The binder covers a mostly helical surface on RNA polymerase subunit sigma-70 from Capnocytophaga, where hydrophobic patches lie among charged side chains. The target sequence may represent just one domain, and the binder is a 68-residue, three-helix minibinder.

Target: MSDLLAERIAEAKNGKQRAFSWLLDEFWIDVYNFQLKRVDSEAEAEDITVQTFARAFDKISSFDEQYSFRTWLITISKNIHIDLLRRQSEPILHLDTEEKESKRIADESPTIEDSLIMEQQFDYLLKCIKQLKDPYRTAIQLRYLQEKSYKEIAEEMSSTMSNVKITLLRAKKILAEILKRNR

Starting binder: MRPRAILRLLADILEPEVDRQPRDSGDRRRIERIIALLRRFIPRGSPKVMRFVIRFALYDLQYYLRRR

Modelled complex:
Amino acid sequence: MSDLLAERIAEAKNGKQRAFSWLLDEFWIDVYNFQLKRVDSEAEAEDITVQTFARAFDKISSFDEQYSFRTWLITISKNIHIDLLRRQSEPILHLDTEEKESKRIADESPTIEDSLIMEQQFDYLLKCIKQLKDPYRTAIQLRYLQEKSYKEIAEEMSSTMSNVKITLLRAKKILAEILKRNR
Amino acid sequence: MRPRAILRLLADILEPEVDRQPRDSGDRRRIERIIALLRRFIPRGSPKVMRFVIRFALYDLQYYLRRR
């Protein structure tokens, strides 16, 4: 197990998504339980845990393997919690807090690289949706991109709500096959 | 753009894979966690959090679809 951990860390430093997934599964509960003891809310503990892993995976190239990976994650989670407490203590928007929030936002803001990666992920999903044939593409676009209700979709497509639900079910299955094929 | 709506679509597509996993398996718990994150945090998540959840949702979807 410790040899496997070292291998997964090395793979994660090389950007391998499988290694990130393994580390997430291996250490999620440790971070979550640590934060759950410190905060009163499962929602807040989950939020801190997600942010911990997001930051850890961004910084994994700088992780020194002579230290414990678990301890490193816990340290990051403590810093995330402190940052959240500072944000909660500033609920009122004024000009004198804008500079401090700007500084924190700059630290947490996506880099140019992060923004490009996010746009590529969304463009990929949109490209896959465009490979659907009608009526499946139209139904997915109305439901998910335009956030219309089943009733509104049925009216727009001159169909019934039952037929819209069936069409969306089939569209999601076809979209899953497109996603499988393209990656 | 409505990125939260696309992420809701990912949750809806990924959800059937939960029942394909053995009960009490690590894979089942992971898929359930990713779906919960997609449904809970995307509307209010920072761009970094959204990128993280999208990345793992797409990975999980493609990984588990290919294993069928």

All structures and outcomes here come from computational prediction and scoring of the interface, not from measurement. Each round modifies the reference, meaning the best design so far.

## Round 1: positions 6 and 56

I to Q at position 6 and F to D at position 56 leave computed binding about level, so the reference stays. Q6 still touches target L125 and adds a hydrogen bond to the backbone of target F122. D56 gives up the ring's contacts with target F20, S21, L24 and F57. The binder also shifts position, which may compensate.

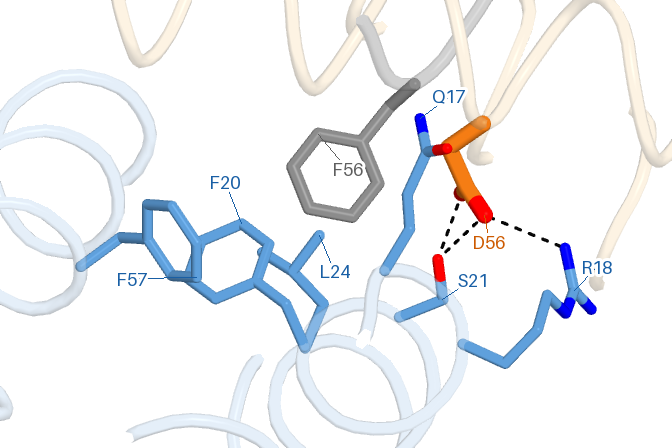
F to D at position 56 (old side chain gray, new orange), with target F20, L24 and F57 in blue. Throughout, dashed lines are the polar contacts of just the one model drawn; the text counts only contacts that most of the models share.

## Round 2: positions 9 and 40

L to D at position 9 and R to Q at position 40 bring a large predicted loss. L9 lay against target Y144 and L175, while R40 paired with target E46. Burying a charge or removing a salt bridge could be costly, but the variant cannot be placed reliably, so its contacts are unknown.

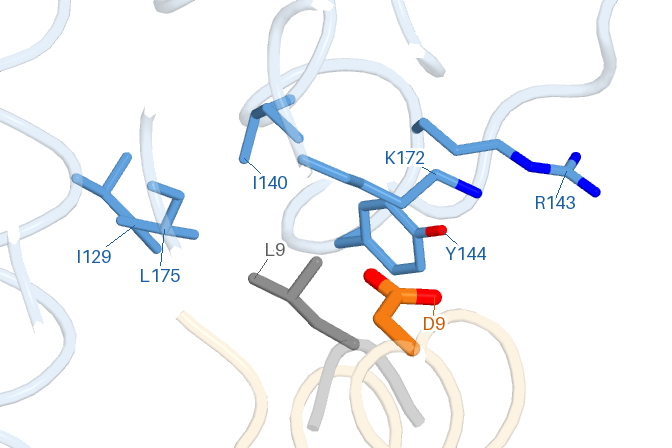
L to D at position 9, overlaid on the earlier pose, with target Y144 and L175.

## Round 3: positions 5, 44 and 58

With A to M at position 5, R to E at position 44 and L to F at position 58, computed binding goes up. In helix 1, M5 rests against target Y144, L145 and E147, a patch alanine hardly reached. In helix 3, F58 makes fuller contact with target Y124 and L179. Loop residue 44 has no lasting partner either way. Better filling of the surface plausibly helps, and all three replacements carry forward.

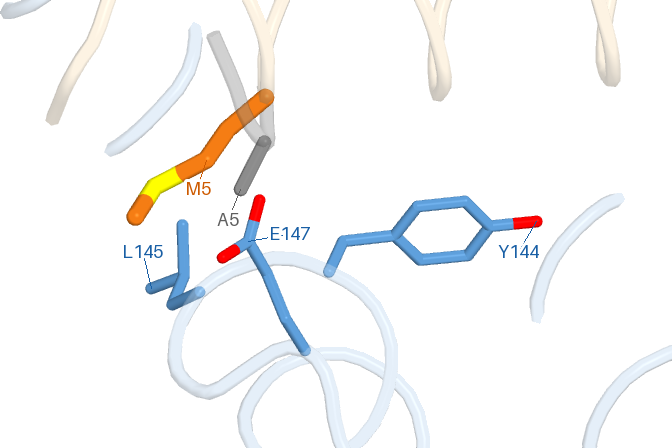
A to M at position 5, with target Y144, L145 and E147.

## Round 4: positions 36 and 41

A to R at position 36 and F to H at position 41 give a large predicted gain. On helix 2, R36 forms a salt bridge to target E46 where alanine had no partner, while H41 lets go of target D47 and V50. This acidic stretch may prefer a positive charge to a hydrophobic ring, though neither replacement is tested alone. Both enter the reference.

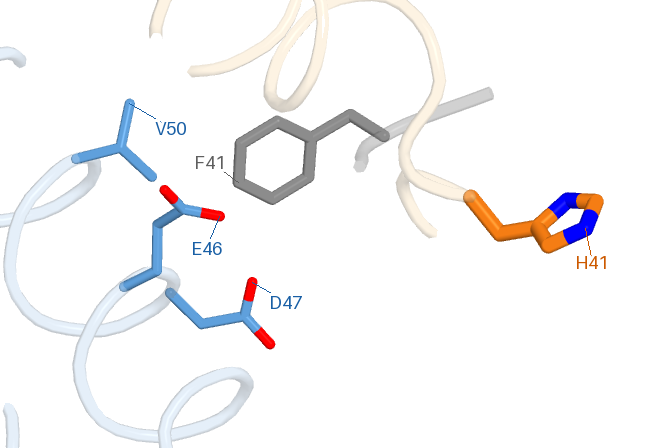
F to H at position 41, with target E46, D47 and V50.

## Round 5: positions 16, 30 and 48

P to L at position 16, R to K at position 30 and K to E at position 48 are predicted to diminish binding. L16 gains contact with target K172, and K30 preserves the bridge to target D25. E48 pairs with target R55 but faces target D58, formerly the lysine's partner, so repulsion may contribute.

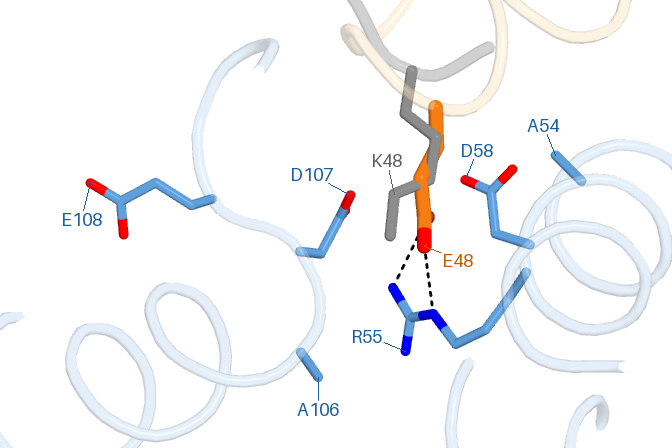
K to E at position 48, with target R55 and D58.

## Round 6: positions 33 and 49

The variant with R to Y at position 33 and V to Y at position 49 is far inferior by the score. Y33 retains target W28 but loses target L24 and the salt bridge to target D25. Y49 retains target Q51 but loses target V50. Tyrosine apparently substitutes poorly for the charge, the compact shape, or both.

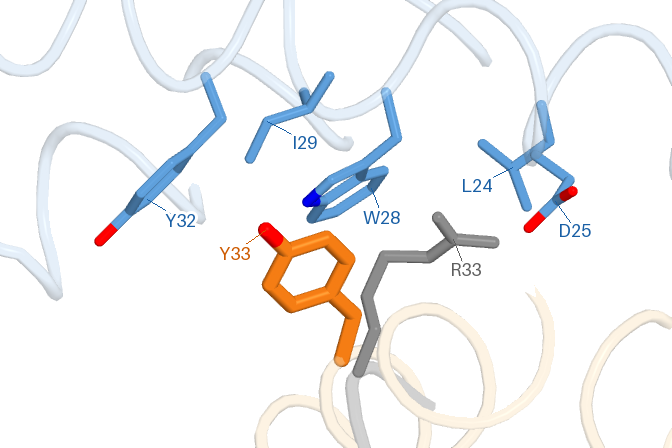
R to Y at position 33, with target L24, D25 and W28.

## Round 7: positions 56, 65 and 66

With F to L at position 56, L to A at position 65 and R to F at position 66, computed binding goes down sharply. Of the old ring's partners, L56 keeps only target L24. A65 no longer reaches target A176. F66 removes a charge close to target R183 but only grazes target K180. Thinner hydrophobic packing is a likely cost.

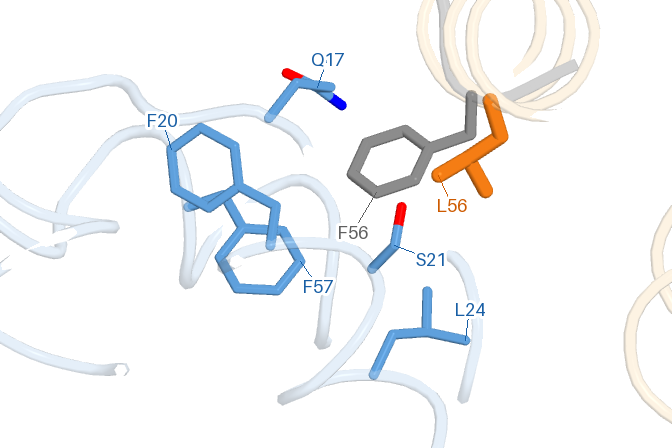
F to L at position 56, with target F20, L24 and F57.

## Round 8: positions 40, 46 and 61

R to K at position 40, S to Q at position 46 and L to F at position 61 are expected to reduce affinity greatly. K40 keeps the bridges to target E46 and D47, Q46 hydrogen-bonds to target Q51, and F61 settles against target L179. These contacts do not explain the result, although binder V49 and F52 both lose touch with target V50.

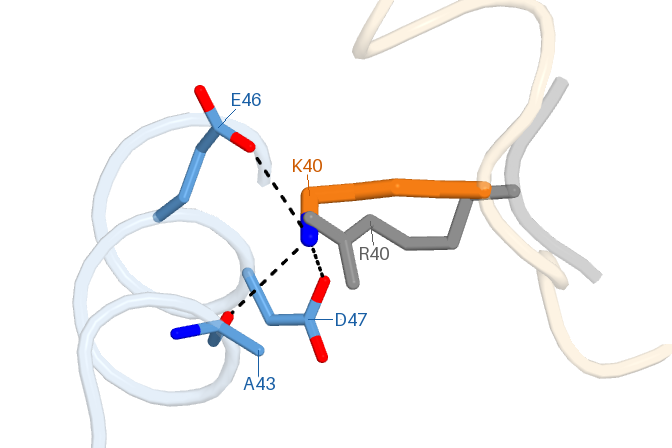
R to K at position 40, with target A43, E46 and D47.

## Round 9: positions 40, 56 and 61

R to A at position 40, F to M at position 56 and L to Q at position 61 produce a large predicted loss. A40 cannot pair with target E46 or D47, and M56 touches only target S21. Closer contact between Q61 and target L179 seems too little to offset the missing charge and ring.

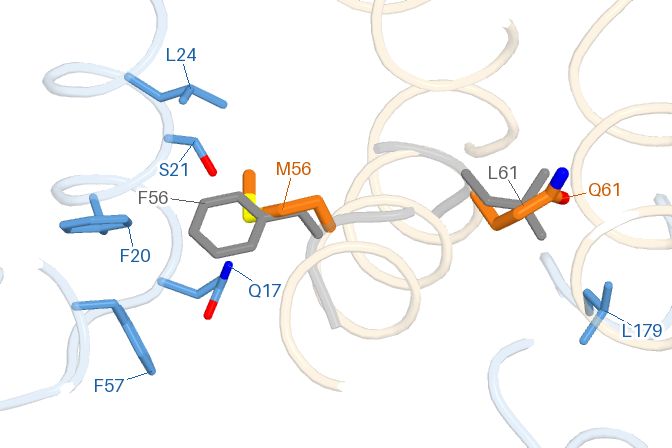
F to M at position 56 and L to Q at position 61, with target S21, F57 and L179.

## Round 10: positions 56 and 66

F to L at position 56 and R to V at position 66 are predicted to diminish binding. L56 again holds only target L24, while V66 meets target K180. The drop is milder than in round 7, suggesting that alanine at 65 or phenylalanine at 66 added to the cost there.

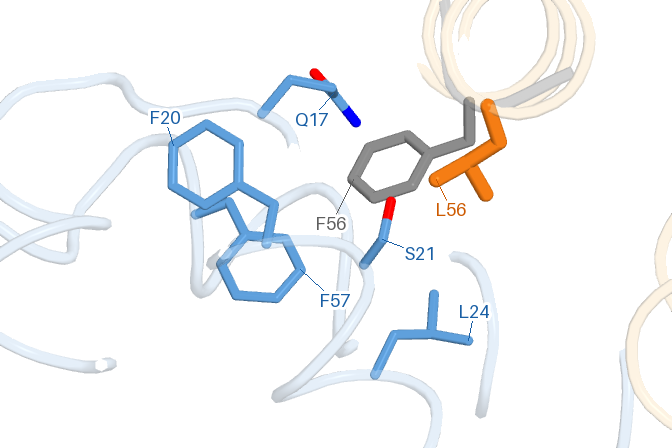
F to L at position 56, with target F20, S21, L24 and F57.

## Round 11: positions 6, 56 and 65

After I to V at position 6, F to N at position 56 and L to I at position 65, computed binding goes down. V6 keeps target F122 and L125, while I65 loses target A176. N56 trades the ring's packing for a hydrogen bond to target Q17, probably a poor exchange, though round 1 tolerated losing that ring in a shifted pose.

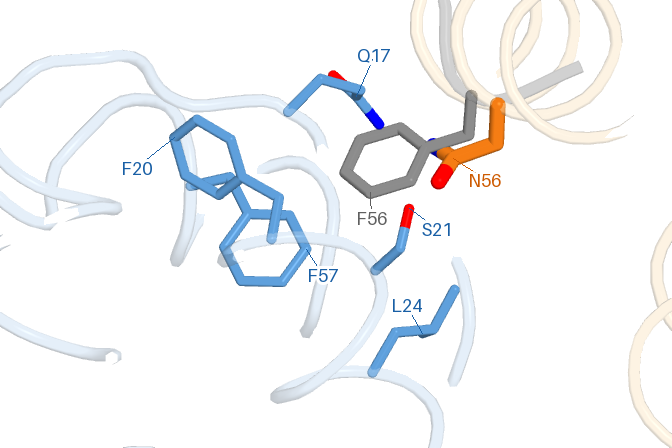
F to N at position 56, with target Q17, F20 and F57.

## Round 12: positions 51 and 65

R to S at position 51 and L to I at position 65 are roughly neutral by the score and are not kept. S51 still touches target P110 and M118 but drops the bridge to target D114. Binder K48 picks that up, perhaps compensating. I65 holds target A176 and K180 and adds target L179.

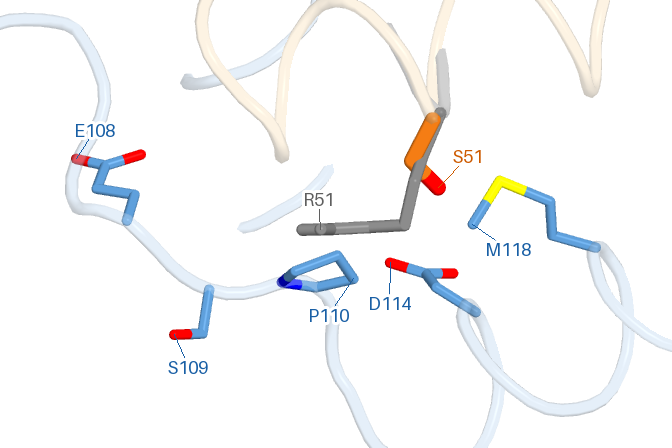
R to S at position 51, with target P110, D114 and M118.

## Round 13: positions 52, 55 and 59

F to W at position 52, R to N at position 55 and Y to T at position 59 cause a large predicted loss. F52 nestled among target L24, V50, F53, A54 and F57, whereas W52, possibly too bulky, touches only the last. N55 hydrogen-bonds to target Q121 instead of Q17, and the shorter T59 loses target R18 and S21.

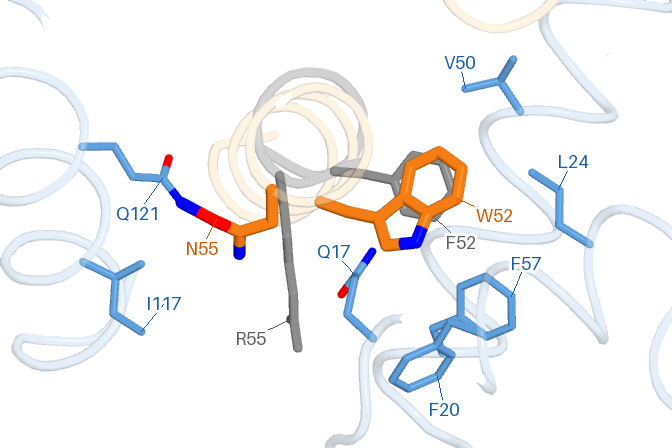
F to W at position 52 and R to N at position 55, with target Q17, F57 and Q121.

## Round 14: position 9

L to F at position 9 is expected to enhance affinity. The ring meets the same target residues as leucine (L125, Y144 and L175) and presumably fills that hydrophobic site more completely. Nearby, binder R4 gains a salt bridge to target E147. This single replacement joins the reference.

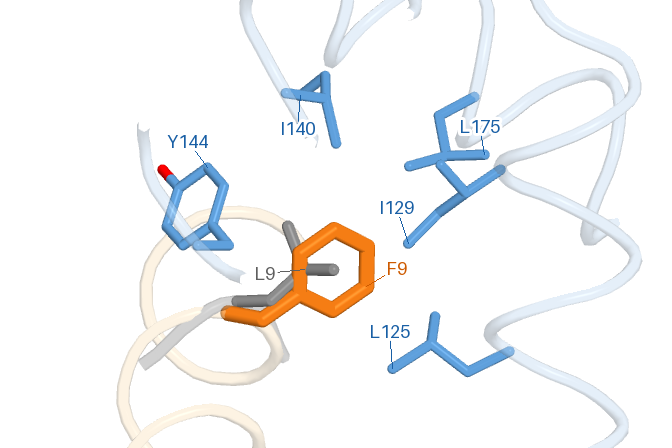
L to F at position 9, with target L125, Y144 and L175.

## Round 15: positions 55 and 60

With R to I at position 55 and D to Y at position 60, computed binding goes down steeply. I55 leans on target I117 and cannot supply arginine's hydrogen bond to target Q17. Y60 hydrogen-bonds to target S21 where aspartate had no stable contact, but binder Y59 loses that serine and binder F56 loses target L24.

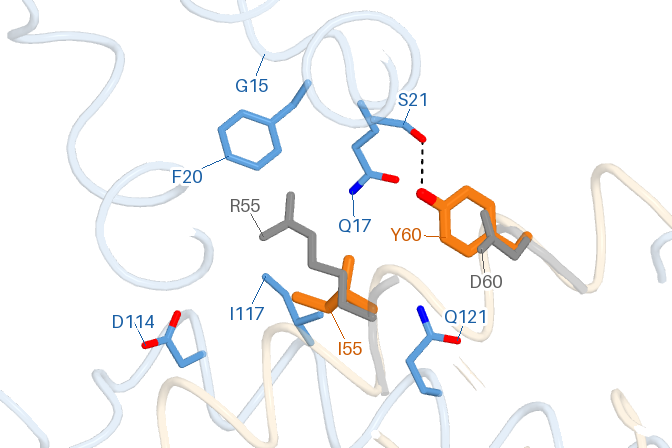
R to I at position 55 and D to Y at position 60, with target Q17, S21 and I117.

## Round 16: position 60

D to Y at position 60 alone is inferior by the score. The hydrogen bond to target S21 forms again, while binder R55 packs less well against target Q17, so the new ring may disturb its neighbors. The steeper drop in round 15 points to an additional cost from isoleucine at 55.

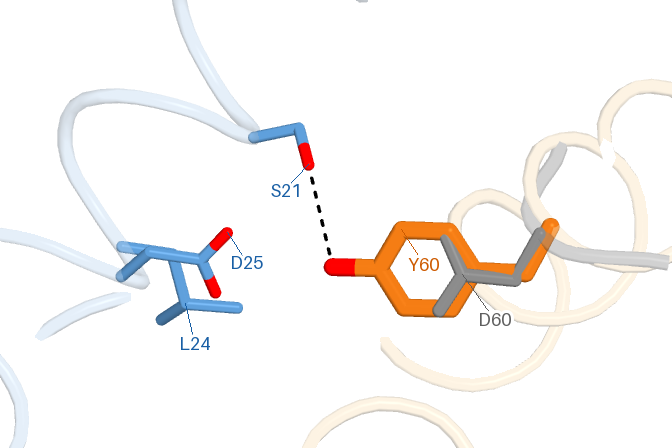
D to Y at position 60, with target S21, L24 and D25.

## Round 17: positions 21 and 48

Q to H at position 21 and K to E at position 48 yield a predicted loss. Binder residue 21 has no lasting target contact in either form. As in round 5, E48 pairs with target R55 but puts a negative charge beside target D58, which seems the likelier cause.

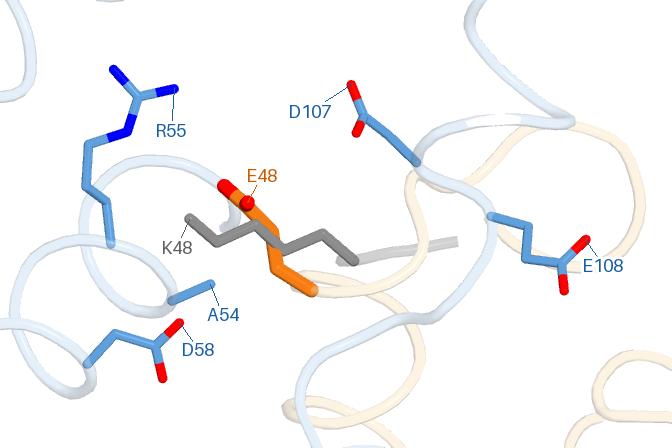
K to E at position 48, with target A54, R55 and D58.

## What this target wants

The best design comes from round 14 and is far superior to the start by the score. It carries M5, F9, R36, H41, E44 and F58, and its interface is predicted with confidence.

Final binder: MRPRMILRFLADILEPEVDRQPRDSGDRRRIERIIRLLRRHIPEGSPKVMRFVIRFAFYDLQYYLRRR

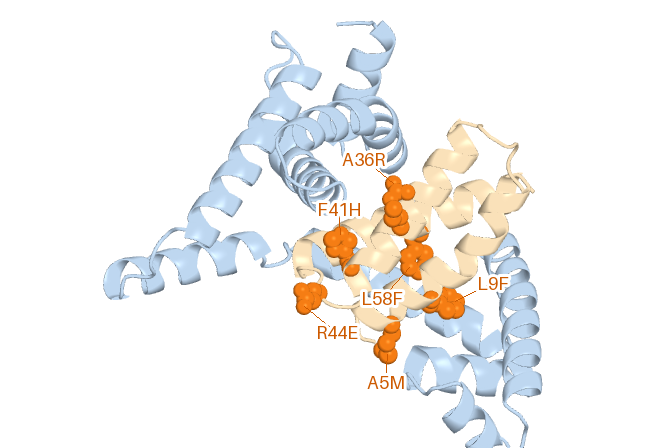
The final complex, with the target pale blue, the binder pale orange and side chains changed from the start as orange spheres.

On helix 1, the predictions favor substantial hydrophobic side chains: M5, I6 and F9 cover the patch around target F122, L125, Y144, L145 and L175. Of the retained replacements, only F9 is shown to help on its own. On helix 2, they favor arginines at 33, 36 and 40, facing target D25, E46 and D47.

On helix 3, they favor phenylalanines at 52 and 56 around target F57, F58 against target Y124, Y59 beside target R18, and L65 against target A176. Binder K48 supplies a positive charge for target D58, and binder R55 a hydrogen bond for target Q17. Position 51 appears more tolerant.

Mostly on the evidence of combined replacements, the predictions argue against acidic residues at 9 or 48, tyrosine at 60, isoleucine at 55, and generally against replacing the aromatics at 52, 56 and 59. An added hydrogen bond or contact does not by itself ensure a predicted gain.